# A nanobody against a bacterial fibronectin type III domain

The surface this nanobody covers is made of several β-strands and the loops beside them, including one rich in glycine. It mixes small hydrophobic side chains with charged residues and exposed backbone. The target is a fibronectin type III domain-containing protein from Microbacteriaceae, and the sequence may be just one domain of it.

Target: MGLTAETGGGSGEVLLRWTQNPEPDVVSYIVLRATTPGGSLTQIGTVSRLEVTQFQYVPFVDSQATVAYYRVRAVDSAGQEGPKSTEVCGAAPGFSC

Starting nanobody: QVQLVESGGGVVQTGDSLMLSCTVSGHISSINFTGWFRQTPRKQREFVAAIYIRFGFAIYGNSVKGRFTVSRDNAKNMVYLRMNSLKPEDTAVYFCAVWNNWSYVGSLAEAVDYWGQGTQVTVSS

The two are predicted to dock like this:
């Protein structure tokens, strides 16, 4: 999946990106955030599968961050959730991991 | 309130290039993405291209990657779509759009917060 996190351009922003799963039955992605490494995860958004090439990134912006720890998981057409991605630290402008 | 005004549409021939422009005005503080969708009769709006408004990260729909380029001019609050190697299949009404994130339930266009009025592009064979 290749989750990455970059400091966004605006206050509180972290830009998340990942590549879409090749499986055609994946319909969406759940974006998860923790405030500490390995900490309790909160769902902060859901992103639809995009009609883009499988190698283009799917973007998501967390606008309420300072330093946060993210994972993403895919959801299939039957509503089944896949494994969580590896954890990635992201930091908003003025903060660092 | 955000207002979007498209321009640059018209009639061109297969293989031609065309550039669409969109002026974005109003309160954009909760907007992260600006981009383009298109619609033909009897079809839902199709995603064409998007750009993250903070810097030049762009994403393209399957049918236009390699031929179209989205860009922005933040000083002028302008978003552009340069369309190269146009085909008859590119004939559509093109809509400028802005949104926060791709939170989707139903159609892809449901994430869009504000739409422009659309500009017609017609590609003759």
């Amino acid at each position: 999946m290749g989750l990455t996190a970059e400091t966004g351009g605006g206050s509180g922003e972290v830009l998340l990106r990942w590549t879409q799963n090749p499986e055609p039955d994946v319909v969406s992605y759940i974006v998860l955030r923790a405030t500490t490494p390995g900490g309790s995860l909160t769902q902060i958004g859901t992103v639809s599968r995009l009609e883009v090439t499988q190698f283009q990134y799917v973007p998501f912006v967390d606008s309420q961050a300072t330093v946060a720890y993210y994972r993403v998981r895919a959801v299939d057409s039957a509503g089944q959730e896949g494994p969580k991605s590896t954890e990635v630290c992201g930091a908003a402008p003025g903060f660092s991991c | 309130q955000v207002q979007l005004v498209e321009s640059g549409g018209g009639v061109v021939q297969t293989g031609d290039s065309l550039m669409l422009s969109c002026t974005v005005s109003g309160h954009i503080s909760s907007i992260n993405f600006t981009g383009w969708f298109r619609q033909t009769p009897r079809k839902q709006r199709e995603f064409v291209a998007a750009i993250y408004i903070r810097f030049g990260f762009a994403i393209y729909g399957n049918s236009v990657k390699g031929r179209f380029t989205v860009s922005r001019d933040n000083a002028k609050n302008m978003v552009y779509l340069r369309m190269n190697s146009l085909k008859p299949e590119d004939t559509a009404v093109y809509f400028c759009a802005v949104w926060n994130n791709w939170s989707y339930v139903g159609s892809l266009a449901e994430a869009v917060d504000y739409w422009g009025q659309g500009t017609q592009v017609t590609v003759s064979s």

Every structure here is computed, and every statement about binding is drawn from those models rather than from an experiment. Residues are numbered sequentially along each chain, not by an antibody scheme.

Each design makes one substitution in the working design, meaning the best nanobody so far, and is compared with it. The substitutions fall in the three binding loops, CDR1, CDR2 and CDR3.

## CDR2 and CDR3 against the target's strands and loops

What happens when tyrosine 52, in CDR2, is changed to proline?

Prediction: The design is expected to be a weaker binder. Tyr52 hydrogen-bonds to the target's Glu13 and Gly9 backbone while resting against its Leu15 and Val61. Proline has neither the reach nor the hydroxyl for this, and the model finds no reliable placement for the nanobody.

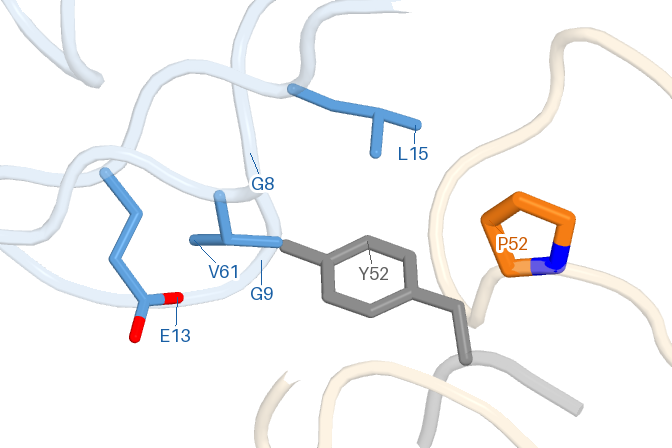
Tyrosine 52 to proline near the target's Gly9, Glu13, Leu15 and Val61, with the old side chain gray, the new one orange and target residues blue. These views use one predicted model apiece and draw its polar contacts as dashes; the text follows the consensus of the predictions, so the two can differ.

How does serine 103 to threonine, in CDR3, fare?

Prediction: The modelled interaction gets weaker. Ser103 hydrogen-bonds to the backbone of the target's Thr46, whereas threonine only grazes Thr46 and Val47. The hydroxyl is still there, so the added methyl group may keep it from lining up.

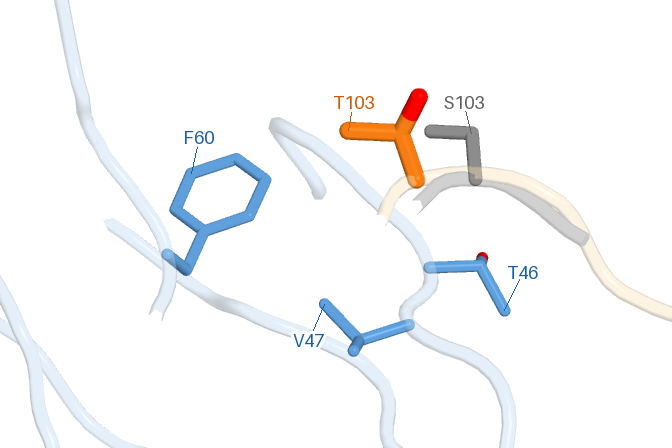
Serine 103 to threonine, with the target's Thr46, Val47 and Phe60.

What is the effect of tyrosine 52 to phenylalanine?

Prediction: This design is less likely to bind, by the model. Its pose is uncertain, so no new contacts can be described. Phenylalanine lacks only the hydroxyl, which suggests that tyrosine's hydrogen bonds to the target's Gly9 and Glu13 matter.

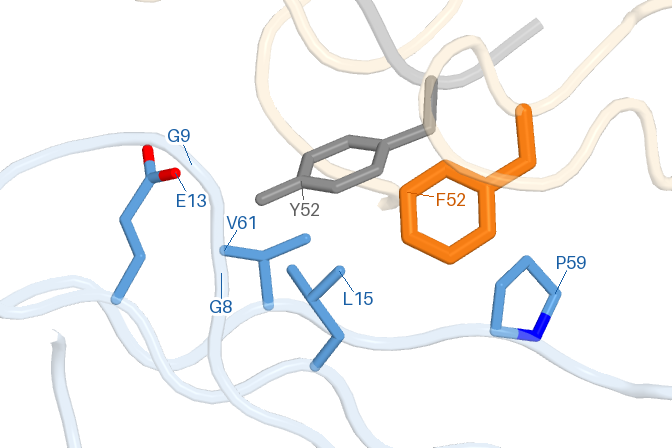
Tyrosine 52 to phenylalanine, with the target's Gly9, Glu13, Leu15 and Val61.

Further along CDR3, what does leucine 108 to aspartate do?

Prediction: It is predicted to be strongly deleterious. Leu108 only brushes the target from Ser48 to Glu51, yet with aspartate the complex has no dependable pose. Such light contact hardly explains the loss. Leucine may support the loop's shape, and a negative charge may also sit badly near the target's Glu51.

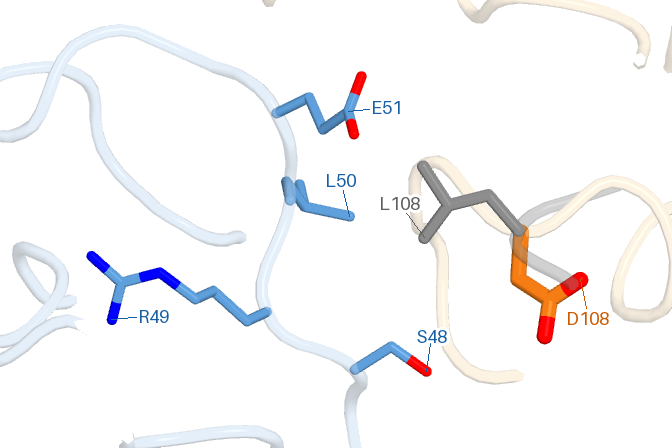
Leucine 108 to aspartate, laid onto the earlier design's pose beside the target's Ser48, Arg49, Leu50 and Glu51.

Where does tyrosine 52 to asparagine lead?

Prediction: The nanobody is predicted to bind much more weakly, and the model cannot dock it with confidence. Asparagine can form hydrogen bonds, but it is probably too short to reach the target's Gly9 and Glu13, and it has no ring to cover Leu15 and Val61.

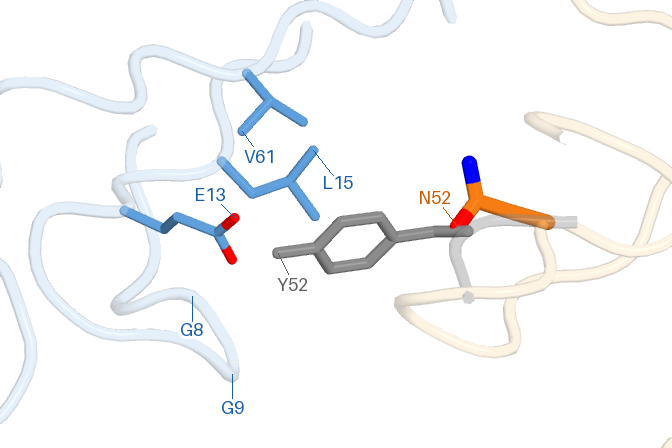
Tyrosine 52 to asparagine, with the target's Gly9, Glu13, Leu15 and Val61.

What follows from asparagine 101 to tryptophan, in CDR3?

Prediction: The design is far less likely to bind, by the model. Asn101 lies against the target's Phe60 and hydrogen-bonds to the backbone of its Val61. No trustworthy pose emerges with tryptophan, whose large ring system may not fit here.

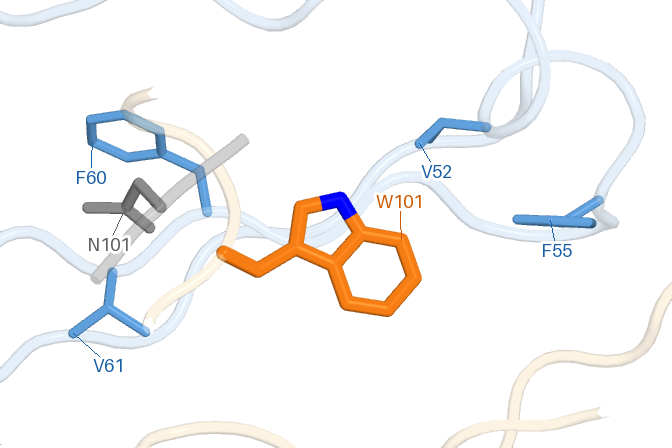
Asparagine 101 to tryptophan, with the target's Val52, Phe55, Phe60 and Val61.

How does the model respond to serine 103 to tyrosine?

Prediction: The modelled interaction gets much weaker, and the binding pose becomes uncertain. Serine holds its hydroxyl close to the main chain, within reach of the target's Thr46 backbone. Taken with threonine, this result suggests a tight spot with little room for anything larger.

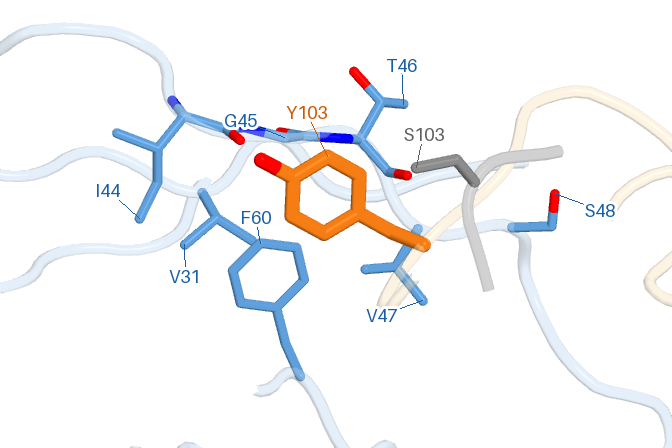
Serine 103 to tyrosine, laid onto the earlier design's pose near the target's Gly45, Thr46, Val47, Ser48 and Phe60.

## Around the target's Val61, Ser48 and Gly8

In CDR1, what comes of asparagine 32 to isoleucine?

Prediction: The design is predicted to bind more tightly. Either side chain rests on the target's Val61, but isoleucine is plausibly the better match for that hydrophobic residue.

Other contacts shift too. The binder's Trp102 and Tyr104 gain hydrogen bonds to the backbone of the target's Pro59 and Ser48, respectively, and its Val105 meets the target's Thr46. The binder's Asn101 lets go of Phe60 and Val61, and its Ile59 leaves Gln56. The benefit may therefore be partly indirect. Ile32 enters the working design.

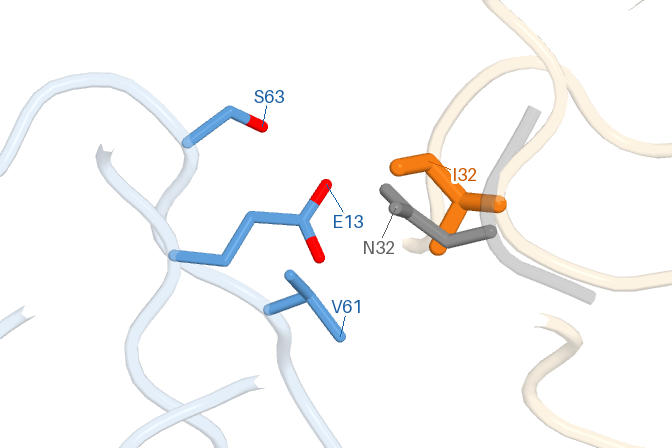
Asparagine 32 to isoleucine, with the target's Glu13, Val61 and Ser63.

What does tyrosine 104 to phenylalanine do in CDR3?

Prediction: The substitution is predicted to be beneficial. Both residues pair their backbone with the target's Thr46 and Ser48, as neighboring β-strands do, and both lie against Val47 and Ser48. Tyrosine's hydrogen bond to the Ser48 backbone gives way to one from the binder's own backbone to Ser48, and phenylalanine also reaches Leu50. A wholly nonpolar ring seems to suit this patch, and Phe104 is carried forward.

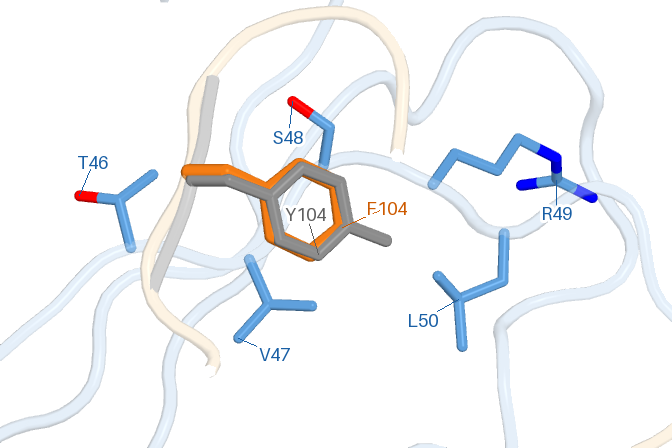
Tyrosine 104 to phenylalanine, along the target's Thr46 to Leu50.

Back in CDR2, how does phenylalanine 55 to leucine compare?

Prediction: This is expected to be a stronger binder. In the working design, Phe55 touches the target's Glu6, Gly8 and Leu15, while leucine settles against Gly8 and Gly9. The binder's Phe57 also loses touch with the target's Tyr57. The contacts give no clear reason for the gain, though a smaller side chain may fit the glycine loop more easily. Leu55 joins Ile32 and Phe104 in the working design.

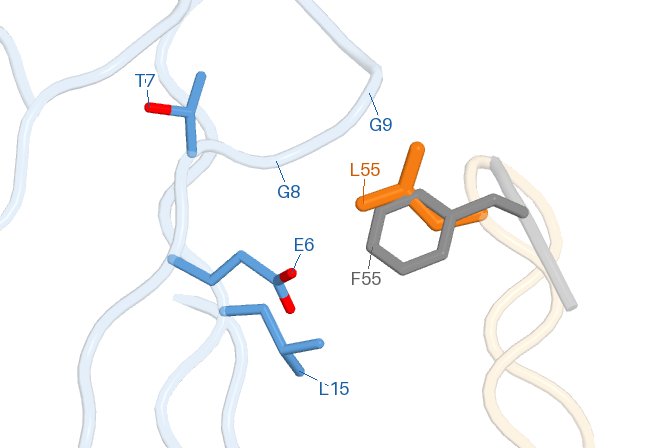
Phenylalanine 55 to leucine, with the target's Glu6, Gly8, Gly9 and Leu15.

What is the result of tryptophan 102 to proline, in CDR3?

Prediction: The nanobody is predicted to bind more weakly. Trp102 covers the target's Val47 and Pro59 and hydrogen-bonds to the Pro59 backbone. Proline merely skims Phe60, Val61 and Ser63. The binder's Asn62 gains a backbone bond to the target's Glu51, but its Ser103 and Phe104 lose hydrogen bonds along the Thr46 strand. Proline appears to disturb the loop as well as remove a large contact surface.

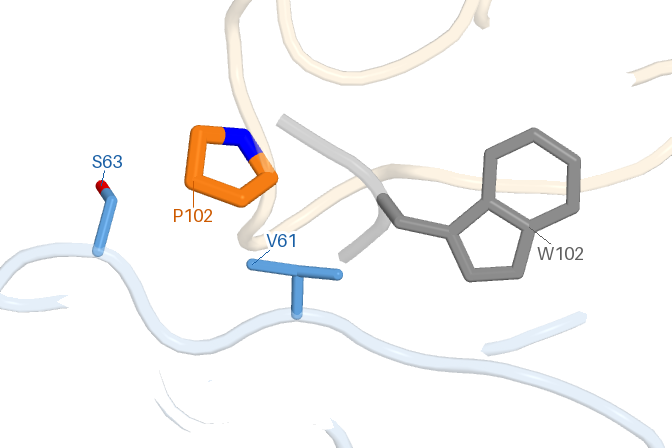
Tryptophan 102 to proline near the target's Val61 and Ser63, with the old binder laid onto the new pose.

## CDR2 beside the glycine-rich loop

What happens with tyrosine 52 to leucine?

Prediction: The modelled interaction gets weaker. Leucine keeps the packing on the target's Leu15 and Val61, but gives up the contact with Gly8 and the hydrogen bonds to Gly9 and Glu13. The binder's Phe33 also leaves Val61, and new contacts from its Leu55, Phe57 and Tyr60 do not make up the difference. Hydrophobic packing seems to be only part of tyrosine's job.

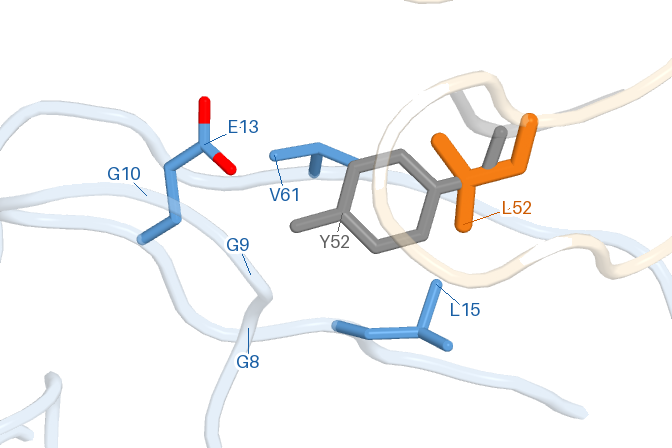
Tyrosine 52 to leucine, with the target's Gly8, Gly9, Glu13, Leu15 and Val61.

How does leucine 55 to glutamine turn out?

Prediction: It is predicted to be about neutral. Glutamine trades leucine's packing on the target's Gly8 and Gly9 for a hydrogen bond to its Glu6, with small adjustments among neighboring binder residues. The position apparently accepts a polar or nonpolar side chain of moderate size. The working design keeps Leu55.

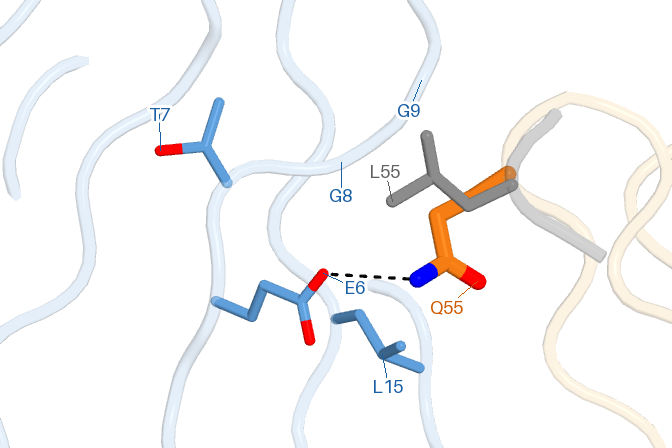
Leucine 55 to glutamine, with the target's Glu6, Gly8, Gly9 and Leu15.

Next door, what does arginine 54 to glycine do?

Prediction: The design is expected to bind about as tightly as before. Arg54 lies along the target's Gly9 and Gly10 and forms a salt bridge with its Glu13, while glycine scarcely touches this region. The binder's Tyr52 now packs on Glu13, and its Leu55 on Glu6 and Leu15, which may compensate. Salt bridges exposed to water also often contribute little. Arg54 stays.

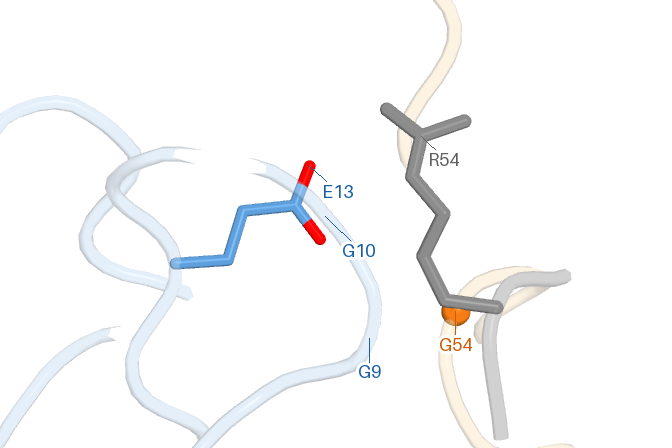
Arginine 54 to glycine, with the target's Gly9, Gly10 and Glu13.

## The target's Thr46 to Leu50 stretch and its Glu13 patch

What is the outcome of leucine 108 to serine?

Prediction: This is expected to be a much weaker binder. In the working design Leu108 rests on the target's Leu50, but serine makes no lasting contact. The binder's Trp102 comes off Val47, and its Ser103 and Phe104 lose their hydrogen bonds to Thr46, despite new packing by Phe57 and Ser103 elsewhere. Since serine is uncharged, the likely problem it shares with aspartate is the loss of a hydrophobic side chain that steadies CDR3.

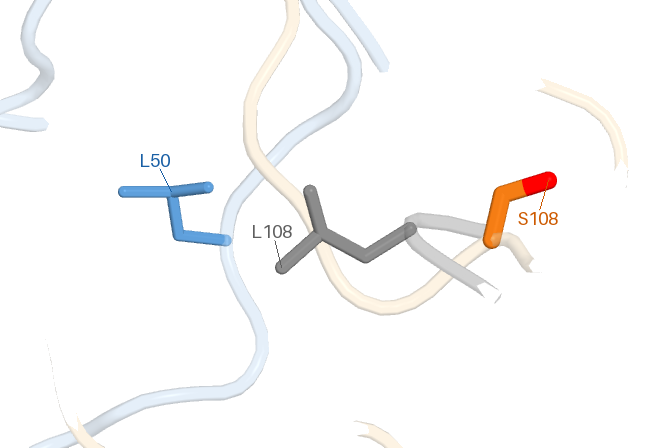
Leucine 108 to serine, with the target's Leu50.

How does glycine 106 to phenylalanine, also in CDR3, fare?

Prediction: The design is much less likely to bind, by the model, which offers no convincing pose. The backbone of Gly106 hydrogen-bonds to the target's Ser48. A bulky ring may prevent that close approach, or the loop may need a bend that glycine makes easily.

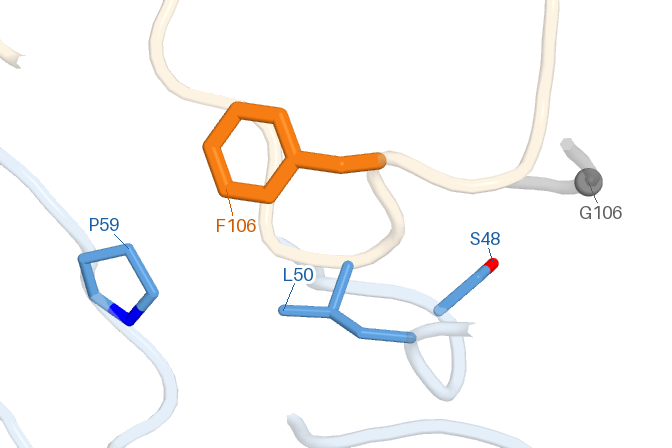
Glycine 106 to phenylalanine, laid onto the earlier design's pose near the target's Ser48, Leu50 and Pro59.

What does tyrosine 52 to phenylalanine do now that Ile32, Leu55 and Phe104 are in place?

Prediction: It is predicted to be strongly deleterious. The ring still touches the target's Leu15, but loses Gly8, Val61 and the hydrogen bonds to Gly9 and Glu13. The binder's Phe33 leaves Val61 and its Phe104 leaves Leu50, although Leu55 and Phe57 pick up other contacts. The hydroxyl probably holds the ring in position, and so helps seat the wider interface.

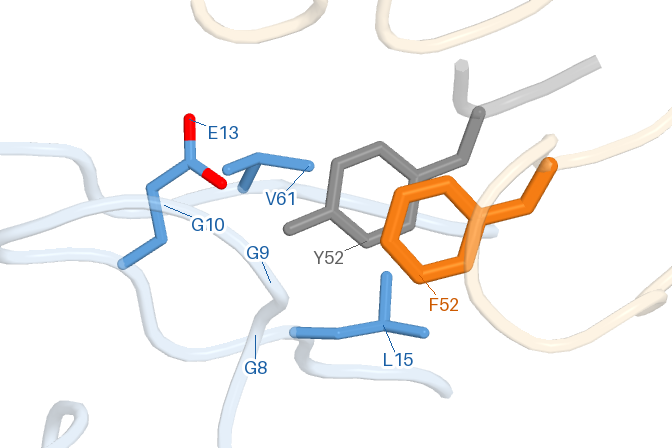
Tyrosine 52 to phenylalanine, with the target's Gly8, Gly9, Glu13, Leu15 and Val61.

What comes of phenylalanine 104 to glutamine?

Prediction: The nanobody is predicted to bind more weakly. Glutamine keeps the backbone pairing with the target's Thr46, but loses the bonds to Ser48 and the packing on Val47, Ser48 and Leu50. A new backbone bond from the binder's Tyr60 to the target's Thr53 does not offset this. The site seems to prefer an aromatic ring to a flexible polar chain.

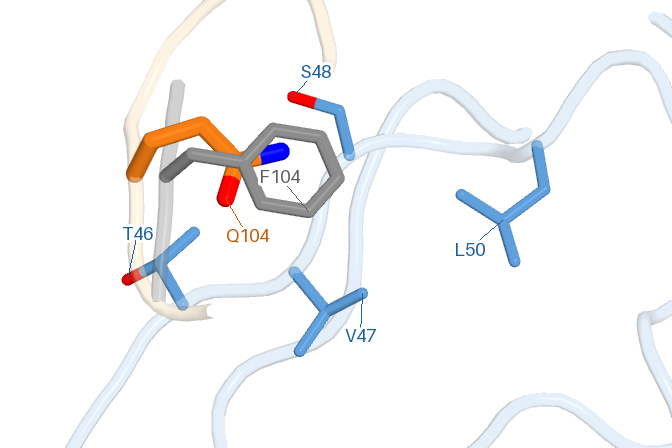
Phenylalanine 104 to glutamine, with the target's Thr46, Val47, Ser48 and Leu50.

## What the target wants from a binder

The best design overall combines asparagine 32 to isoleucine, phenylalanine 55 to leucine and tyrosine 104 to phenylalanine. It is predicted to bind far more tightly than the starting nanobody, and its interface is modelled with confidence.

Final nanobody: QVQLVESGGGVVQTGDSLMLSCTVSGHISSIIFTGWFRQTPRKQREFVAAIYIRLGFAIYGNSVKGRFTVSRDNAKNMVYLRMNSLKPEDTAVYFCAVWNNWSFVGSLAEAVDYWGQGTQVTVSS

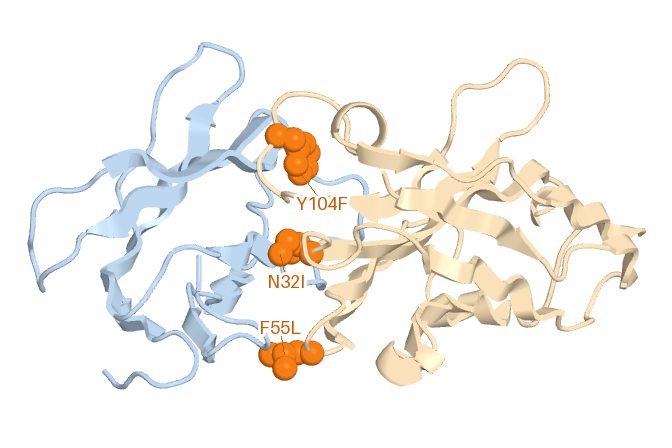
The whole final complex, with the target pale blue, the binder pale orange and the side chains that differ from the start as orange spheres.

The predictions favor a CDR3 that lies closely along the target's Thr46 to Leu50 stretch. That calls for tryptophan at binder position 102, a small serine at 103, a nonpolar ring at 104, glycine at 106 and a hydrophobic leucine at 108.

In CDR2 they favor tyrosine at 52, which combines packing on the target's Leu15 and Val61 with hydrogen bonds to its Gly9 and Glu13. In CDR1 they favor hydrophobic isoleucine at 32, against the same Val61. There is more freedom at binder position 55, where leucine and glutamine do about equally well, and at 54, where the salt bridge appears dispensable. The binder's Phe33, Phe57, Ile59 and several framework residues also contact the target, but these designs do not test them.

The models argue against replacing the binder's Tyr52, adding bulk at 101, 103 or 106, putting proline at 102, or placing a polar side chain such as glutamine at 104 or serine or aspartate at 108.